Biochemist: How does a small protein grip a site where greasy aromatic rings lie among positively charged arginines and lysines? That is the problem posed by this 4'-phosphopantetheinyl transferase domain-containing protein from Saccharomycetales.

The target sequence is: MKFPVVVGLGVDITRISRFSRLLSRPDSARFLQRVLHPTENDKFNRLELSSRPQFVAGCWAAKEAVFKTLDAEDQKVFSFNSWSRRTVGQKPEIVNDAHLDKFLLSISHDDDILVATVLRQRLIET

The starting minibinder, 85 residues long, is: MSFDKEYAKRILYNIAKDAYEDNLDKEDLKYDILFLSEIYGNEELFKEIADEAVEFYEKNKGKISREEFLEKQKEIIDRIFEKYS

A model of the two together, with the target as the first chain:
């Protein structure tokens, strides 16, 4: 019998306005290419300009929340753009095919404050 | 400091890796490092990292192995973060 157990929890909080300033600077493209998965870049490019800071802030915070669920060895090789935010069924997740665990994701914001939470789940045998 | 130090160091290591692999100009490497102060503030920290990382990059790019380059850049980043911790 297999059942899910929590093996990690990560939380990150940031300000959306930091990413507004970041995106207004020349050459933000290298930052985006470094941080966003290709599918996230596709979504970014389809968004209206006014929505882009919140989206990037969410991706950044989500990946920091993931990072906090990883052990030291996985942190050493962490690749930002190999992780992608997506909805799996009805549940938001952040995914990386190299990892067998599930990384459940929740993002909320109020005004300028954005919070991302990641719950890392593993199926185990009893 | 109100940010995860290890996460911030990870993106700096990736900036150094990308500069080596893409053979960026020293000004592009400098800009990419200083760019992080938009997220984190602490301009002094990122300026010191940029100064040392760019100097090492300029003196050594094309002259040492990828592995040696990345290890030395990691040492610079780690040391300066420790100084400001």
């Amino acid at each position: 019998m297999k059942f899910p157990v929590v093996v990690g929890l990560g939380v990150d909080i940031t300000r959306i306005s930091r990413f507004s300033r970041l995106l207004s600077r020349p050459d933000s493209a290298r930052f985006l290419q470094r941080v966003l998965h290709p599918t996230e870049n596709d979504k970014f490019n389809r968004l209206e300009l006014s929505s882009r800071p919140q989206f990037v802030a969410g991706c950044w915070a989500a990946k920091e929340a993931v990072f906090k669920t990883l052990d030291a060895e996985d942190q050493k090789v962490f690749s930002f753009n190999s992780w992608s935010r997506r909805t799996v069924g009805q549940k938001p997740e952040i995914v990386n095919d190299a990892h067998l665990d599930k990384f459940l994701l929740s993002i909320s914001h109020d005004d300028d404050i954005l919070v991302a939470t990641v719950l890392r789940q593993r199926l185990i045998e009893t | 400091m109100s940010f995860d130090k290890e996460y911030a160091k990870r993106i700096l290591y990736n900036i150094a890796k990308d500069a080596y692999e893409d053979n960026l100009d020293k000004e592009d490497l400098k800009y990419d490092i200083l760019f992080l102060s938009e997220i984190y503030g602490n301009e002094e920290l990122f300026k010191e990292i940029a100064d040392e990382a760019v100097e090492f990059y300029e003196k050594n790019k094309g002259k040492i192995s990828r592995e040696e380059f990345l290890e030395k850049q990691k040492e610079i980043i780690d040391r300066i973060f420790e100084k400001y911790s």

Structural biologist: It has to cover nonpolar surface while accommodating those charges. All the structures and outcomes we discuss are computed, not measured. Each candidate is made from the best design so far, the reference, and compared with it.

Biochemist: Does E38→R, in the binder's second helix, improve affinity?

Structural biologist: No, predicted affinity drops sharply. E38 forms salt bridges with target R21 and R25 and lies against L22. With arginine there, the binder cannot be placed reliably. The likely cause is repulsion, since a positive side chain would now face positive neighbours.

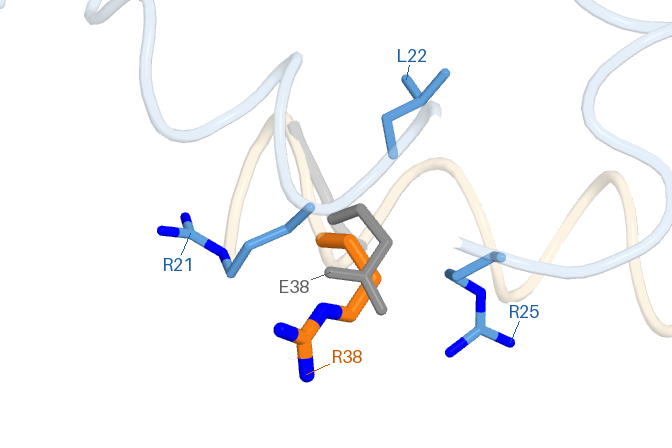
E38→R laid onto the reference pose, with the old side chain gray, the new one orange, and target R21, L22 and R25 blue. In every panel, a dashed line is a polar contact in that particular model; the description keeps to bonds found in a majority of the models.

Biochemist: Is D32→E with L36→N, both in that helix, an improvement over the reference?

Structural biologist: No, it's a large predicted step backward. D32 pairs with target R30 and R34, while L36 grazes target F31. This candidate has no dependable bound structure either, so neither substitution can be singled out.

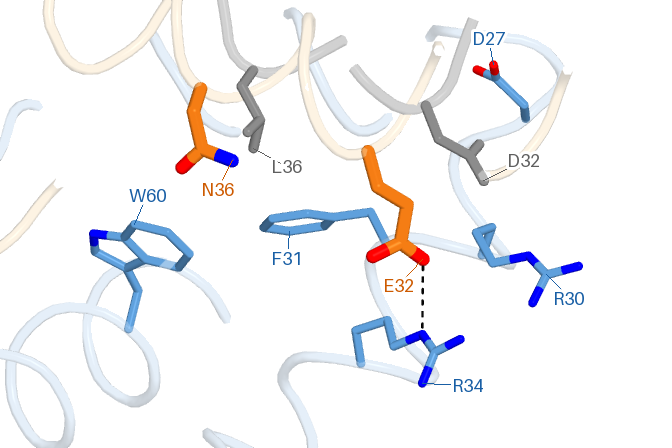
D32→E and L36→N, with target D27, R30, F31, R34 and W60.

Biochemist: What happens to binding with L36→Y?

Structural biologist: Predicted binding decreases. Tyrosine rests against target F31 and W60, making more contact than leucine, and binder E38 shifts its packing from target R25 to R21. Binder I11, however, loses touch with W60, so the larger ring may be crowding its neighbours.

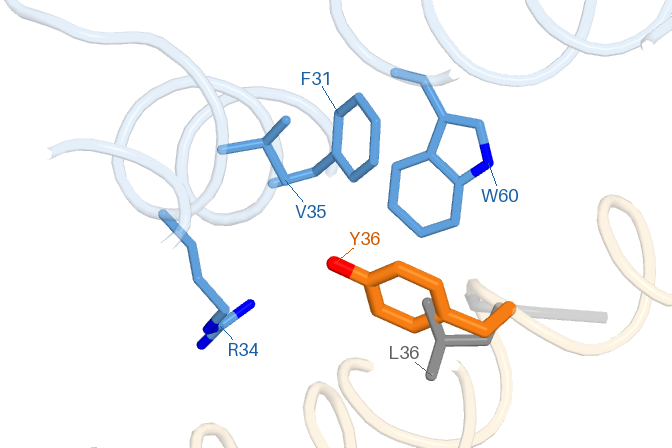
L36→Y, with target F31, R34, V35 and W60.

Biochemist: Does D28→W, also in the second helix, push affinity up or down?

Structural biologist: Down, in the prediction. D28 lies against target R30 and forms a salt bridge with it. Tryptophan meets target D27 instead, while binder L24 picks up contact with R30. Apparently that is a poor exchange.

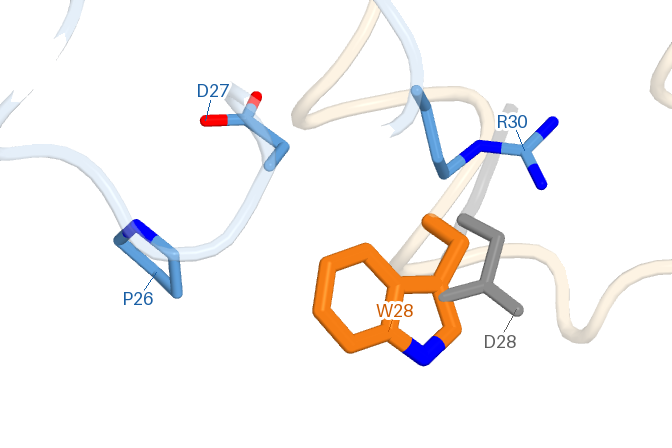
D28→W, with target P26, D27 and R30.

Biochemist: Can you tell me whether Y40→H improves affinity?

Structural biologist: No, computed affinity falls steeply. Y40, in the second helix, leans on target W60, whereas histidine only brushes W60 and E64. Among other shifts, binder Y7 also loses its packing against W60. I infer that the smaller, more polar ring covers this tryptophan poorly.

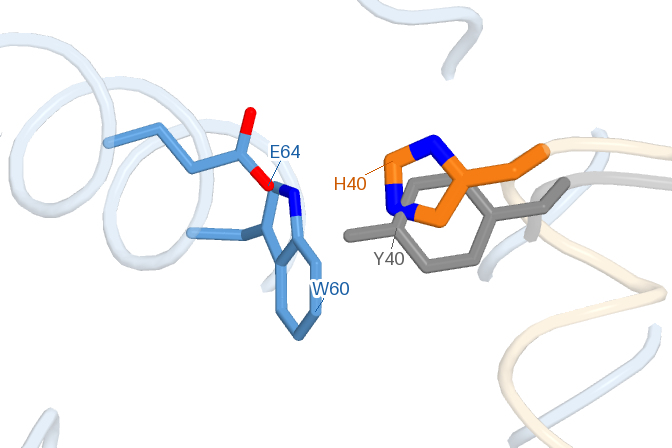
Y40→H, with target W60 and E64.

Biochemist: Is N14→G, in the first helix, better than the reference?

Structural biologist: No, it's modelled as a step backward. N14 touches target R34, and glycine keeps no consistent contact. Glycine also tends to destabilize helices, so either effect could contribute.

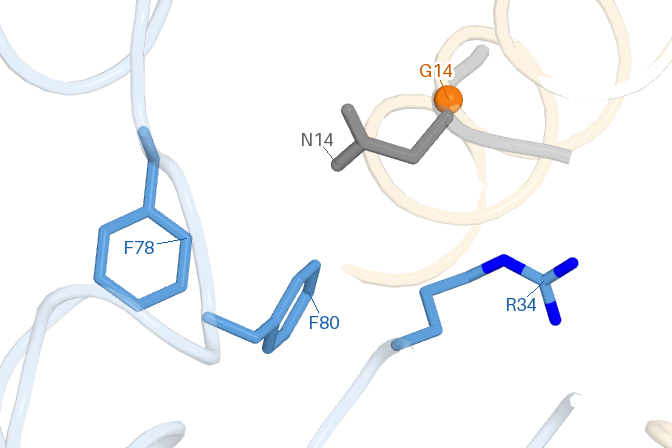
N14→G, with target R34, F78 and F80.

Biochemist: Suppose R10→L and Y40→F come together. What happens to binding?

Structural biologist: It is expected to decrease. R10, in the first helix, lies along target F67, K76, F78 and F80 and hydrogen-bonds to the backbone of Q75 and K76. Leucine retains only F67 and F80, while binder F40 still meets target W60. Losing arginine's reach and hydrogen bonds is a plausible cause, but the substitutions aren't separated.

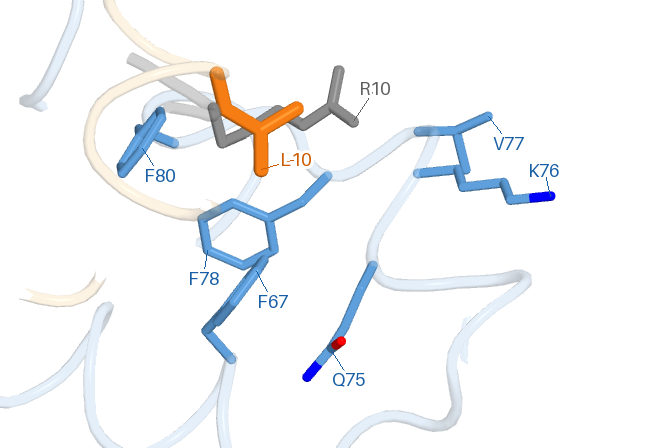
R10→L, with target F67, Q75, K76, F78 and F80.

Biochemist: Which way does I39→V move affinity?

Structural biologist: Down, by the prediction. From the second helix, I39 nestles among target F19, L22, F31 and W60. Valine keeps the backbone hydrogen bond to target R18, but within that nonpolar cluster it reaches only W60. Being a carbon smaller, it probably underfills the space.

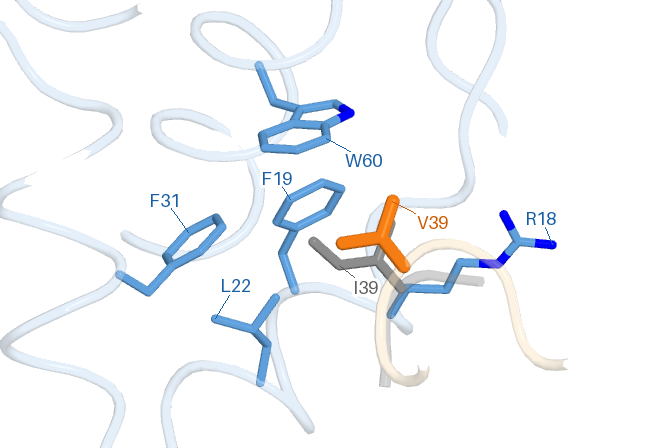
I39→V, with target R18, F19, L22, F31 and W60.

Biochemist: Does D32→E alone improve affinity?

Structural biologist: No, modelled affinity drops. Glutamate preserves the salt bridges to target R30 and R34, but R30 leaves binder D28 for D22 and L24. The longer acid may disturb this network. The milder decline here suggests that L36→N adds to the damage in the earlier pair.

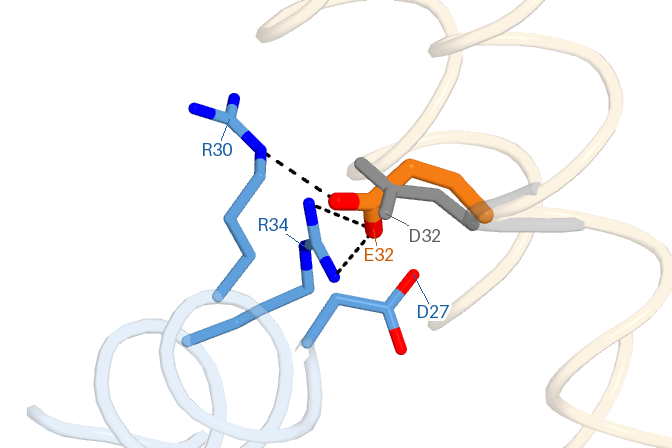
D32→E, with target D27, R30 and R34.

Biochemist: Is the D28→H candidate an improvement?

Structural biologist: No, it's predicted to be on par, so the reference stays. Histidine gives up the salt bridge but remains against target R30, unlike tryptophan. Fitting beside that arginine may matter more than charge at this position.

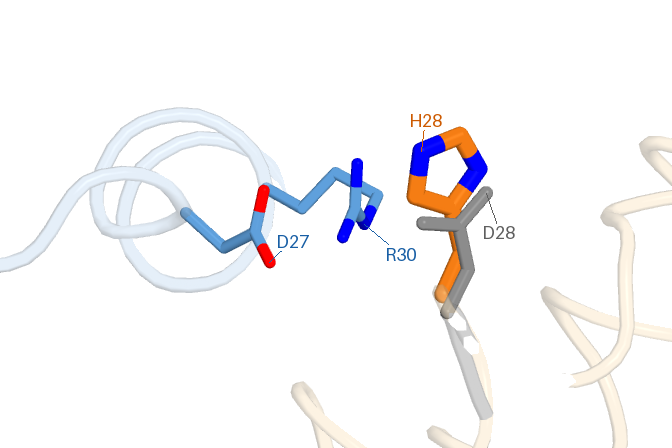
D28→H, with target D27 and R30.

Biochemist: What does E6→D, in the first helix, do to binding?

Structural biologist: Computed binding stays put. Either acid touches target F67, so the shorter chain seems sufficient. The starting design remains the reference.

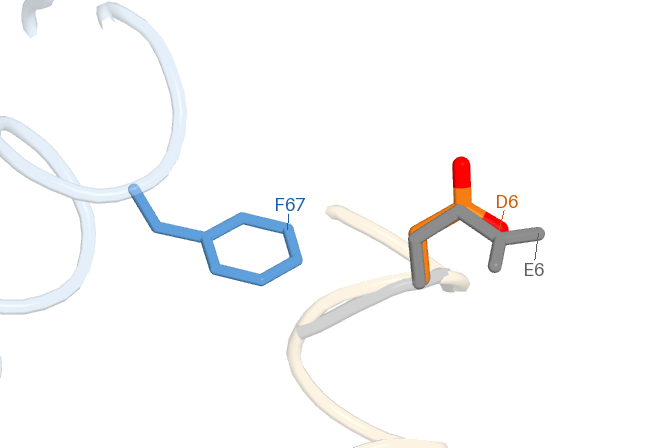
E6→D, with target F67.

Biochemist: Does I11→Y, in the same helix, send affinity up or down?

Structural biologist: Up, by a large predicted margin. I11 sits among target F31, R34, W60 and F80. Tyrosine keeps them all and extends to target V35. Binder D18 also settles against R34, and binder L36 against W60. The ring appears to fill room that isoleucine leaves empty. This candidate becomes the reference.

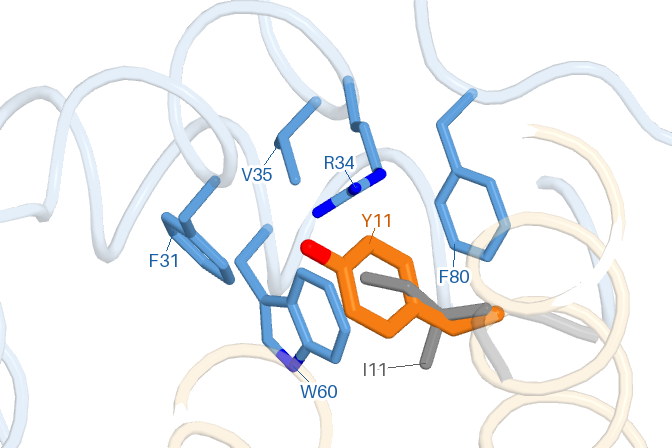
I11→Y, with target F31, R34, V35, W60 and F80.

Biochemist: Do D4→N and Y7→F together improve affinity?

Structural biologist: Yes, predicted affinity improves, and both carry forward. In the binder's opening loop, N4 keeps the contacts of D4 with target E64 and F67, including a backbone hydrogen bond to E64. In the first helix, F7 loses tyrosine's hydrogen bonds to the target backbone at W60 and E64, yet stays surrounded by W60, K63, E64, F67, F78 and F80. Removing a negative charge near E64 might help, as might not burying a hydroxyl, but I can't divide the credit.

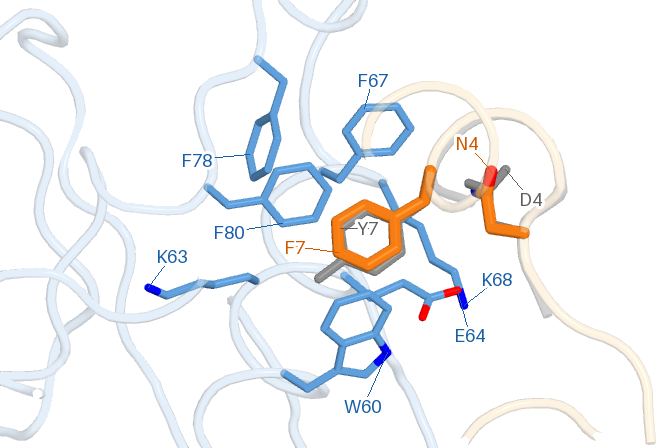
D4→N and Y7→F, with target W60, K63, E64, F67, K68, F78 and F80.

Biochemist: Is E38→D an improvement over that reference?

Structural biologist: Yes, a computed improvement, and it is kept. Aspartate preserves the salt bridges to target R21 and R25 and the contact with L22. It adds a backbone hydrogen bond to R21 and lies against R25, though binder D32 loses its packing against target R34. The shorter acid seems to allow a closer fit.

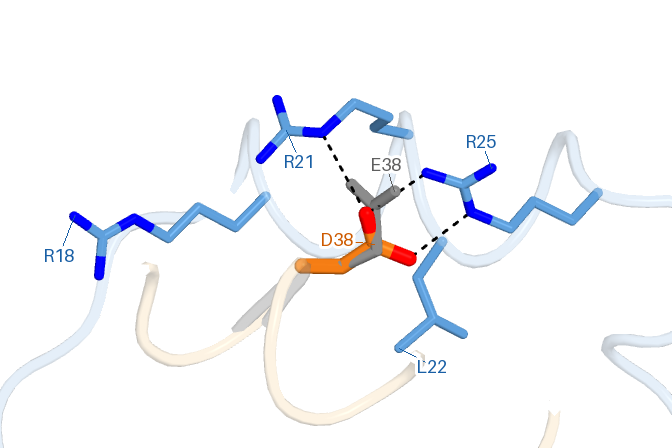
E38→D, with target R18, R21, L22 and R25.

Biochemist: What happens to binding with N4→I?

Structural biologist: It decreases in the prediction. In the current reference, N4 rests on target F67. Isoleucine merely skims target E64, while binder F3 gains contact with target K68 and Q75. The loop may rearrange, but the contacts don't clearly explain the loss.

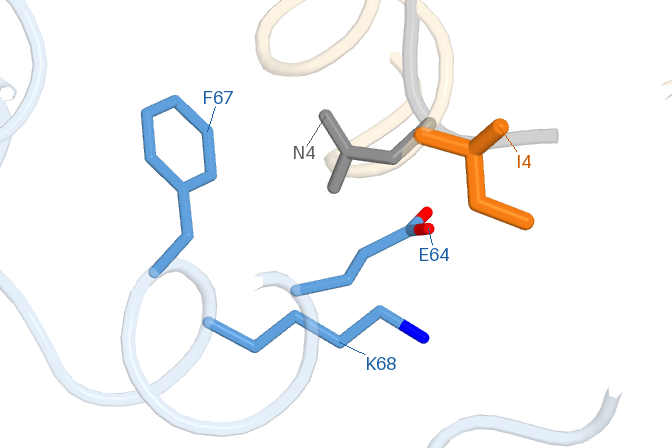
N4→I, with target E64, F67 and K68.

Biochemist: Do D28→H and Y40→E together push affinity up or down?

Structural biologist: Down, as modelled. In this reference, Y40 rests on target W60 and hydrogen-bonds to W60 and E64. Glutamate loses all that and puts a negative charge beside E64. Binder H28 gives up target R30 and scarcely reaches D27. I suspect Y40→E, since D28→H alone is neutral, although that is in an earlier reference where histidine still meets R30.

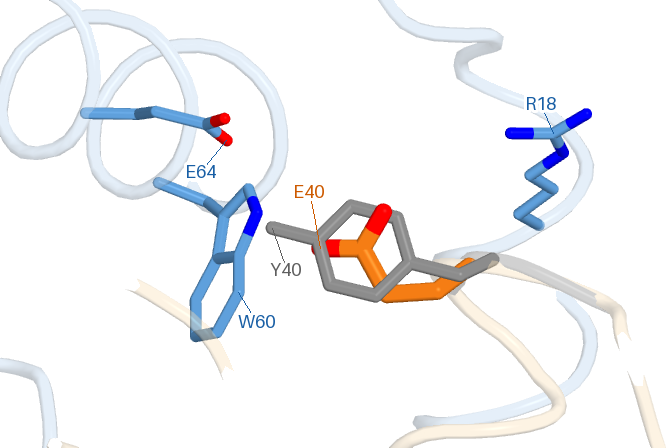
Y40→E, with target R18, W60 and E64.

Biochemist: Which design comes out best overall?

Structural biologist: The one carrying D4→N, Y7→F, I11→Y and E38→D. It is predicted to bind far better than the start, with a confidently modelled interface.

Its sequence is: MSFNKEFAKRYLYNIAKDAYEDNLDKEDLKYDILFLSDIYGNEELFKEIADEAVEFYEKNKGKISREEFLEKQKEIIDRIFEKYS

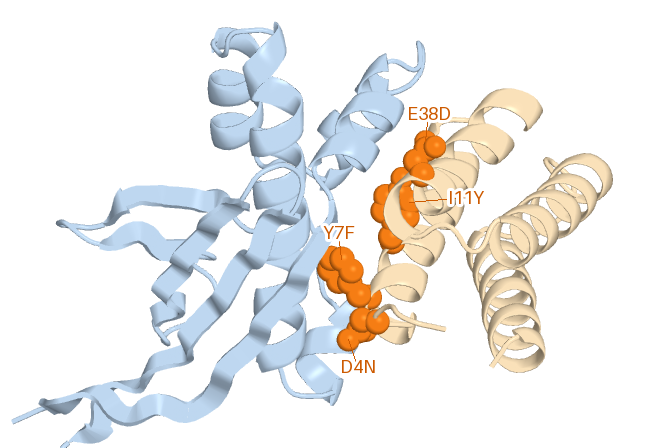
The whole final complex, with the target pale blue, the binder pale orange, and side chains that differ from the start as orange spheres.

Biochemist: So what does this target want from a binder?

Structural biologist: The predictions favor a well-filled nonpolar centre around target F31, W60 and F80. The binder supplies aromatic rings at 7 and 11, isoleucine at 39 and tyrosine at 40, with Y11 giving the standout gain. Binder F35 also covers target L22 and F31, though no substitution probes it.

Around that centre, they favor short acids facing the target's arginines: binder D32 for R30 and R34, and binder D38 for R21 and R25. Arginine at 10, reaching the target backbone, and asparagine at 4 also look suitable, though that evidence comes partly from paired substitutions. Position 6 tolerates either acid, and 28 can accept histidine.

They disfavor a positive charge at 38, longer acids at 32 and 38, glycine at 14, isoleucine at 4, valine at 39, and histidine or probably glutamate at 40. Bulk has to suit its position: a larger ring improves predicted binding at 11, while tryptophan at 28 and tyrosine at 36 weaken it.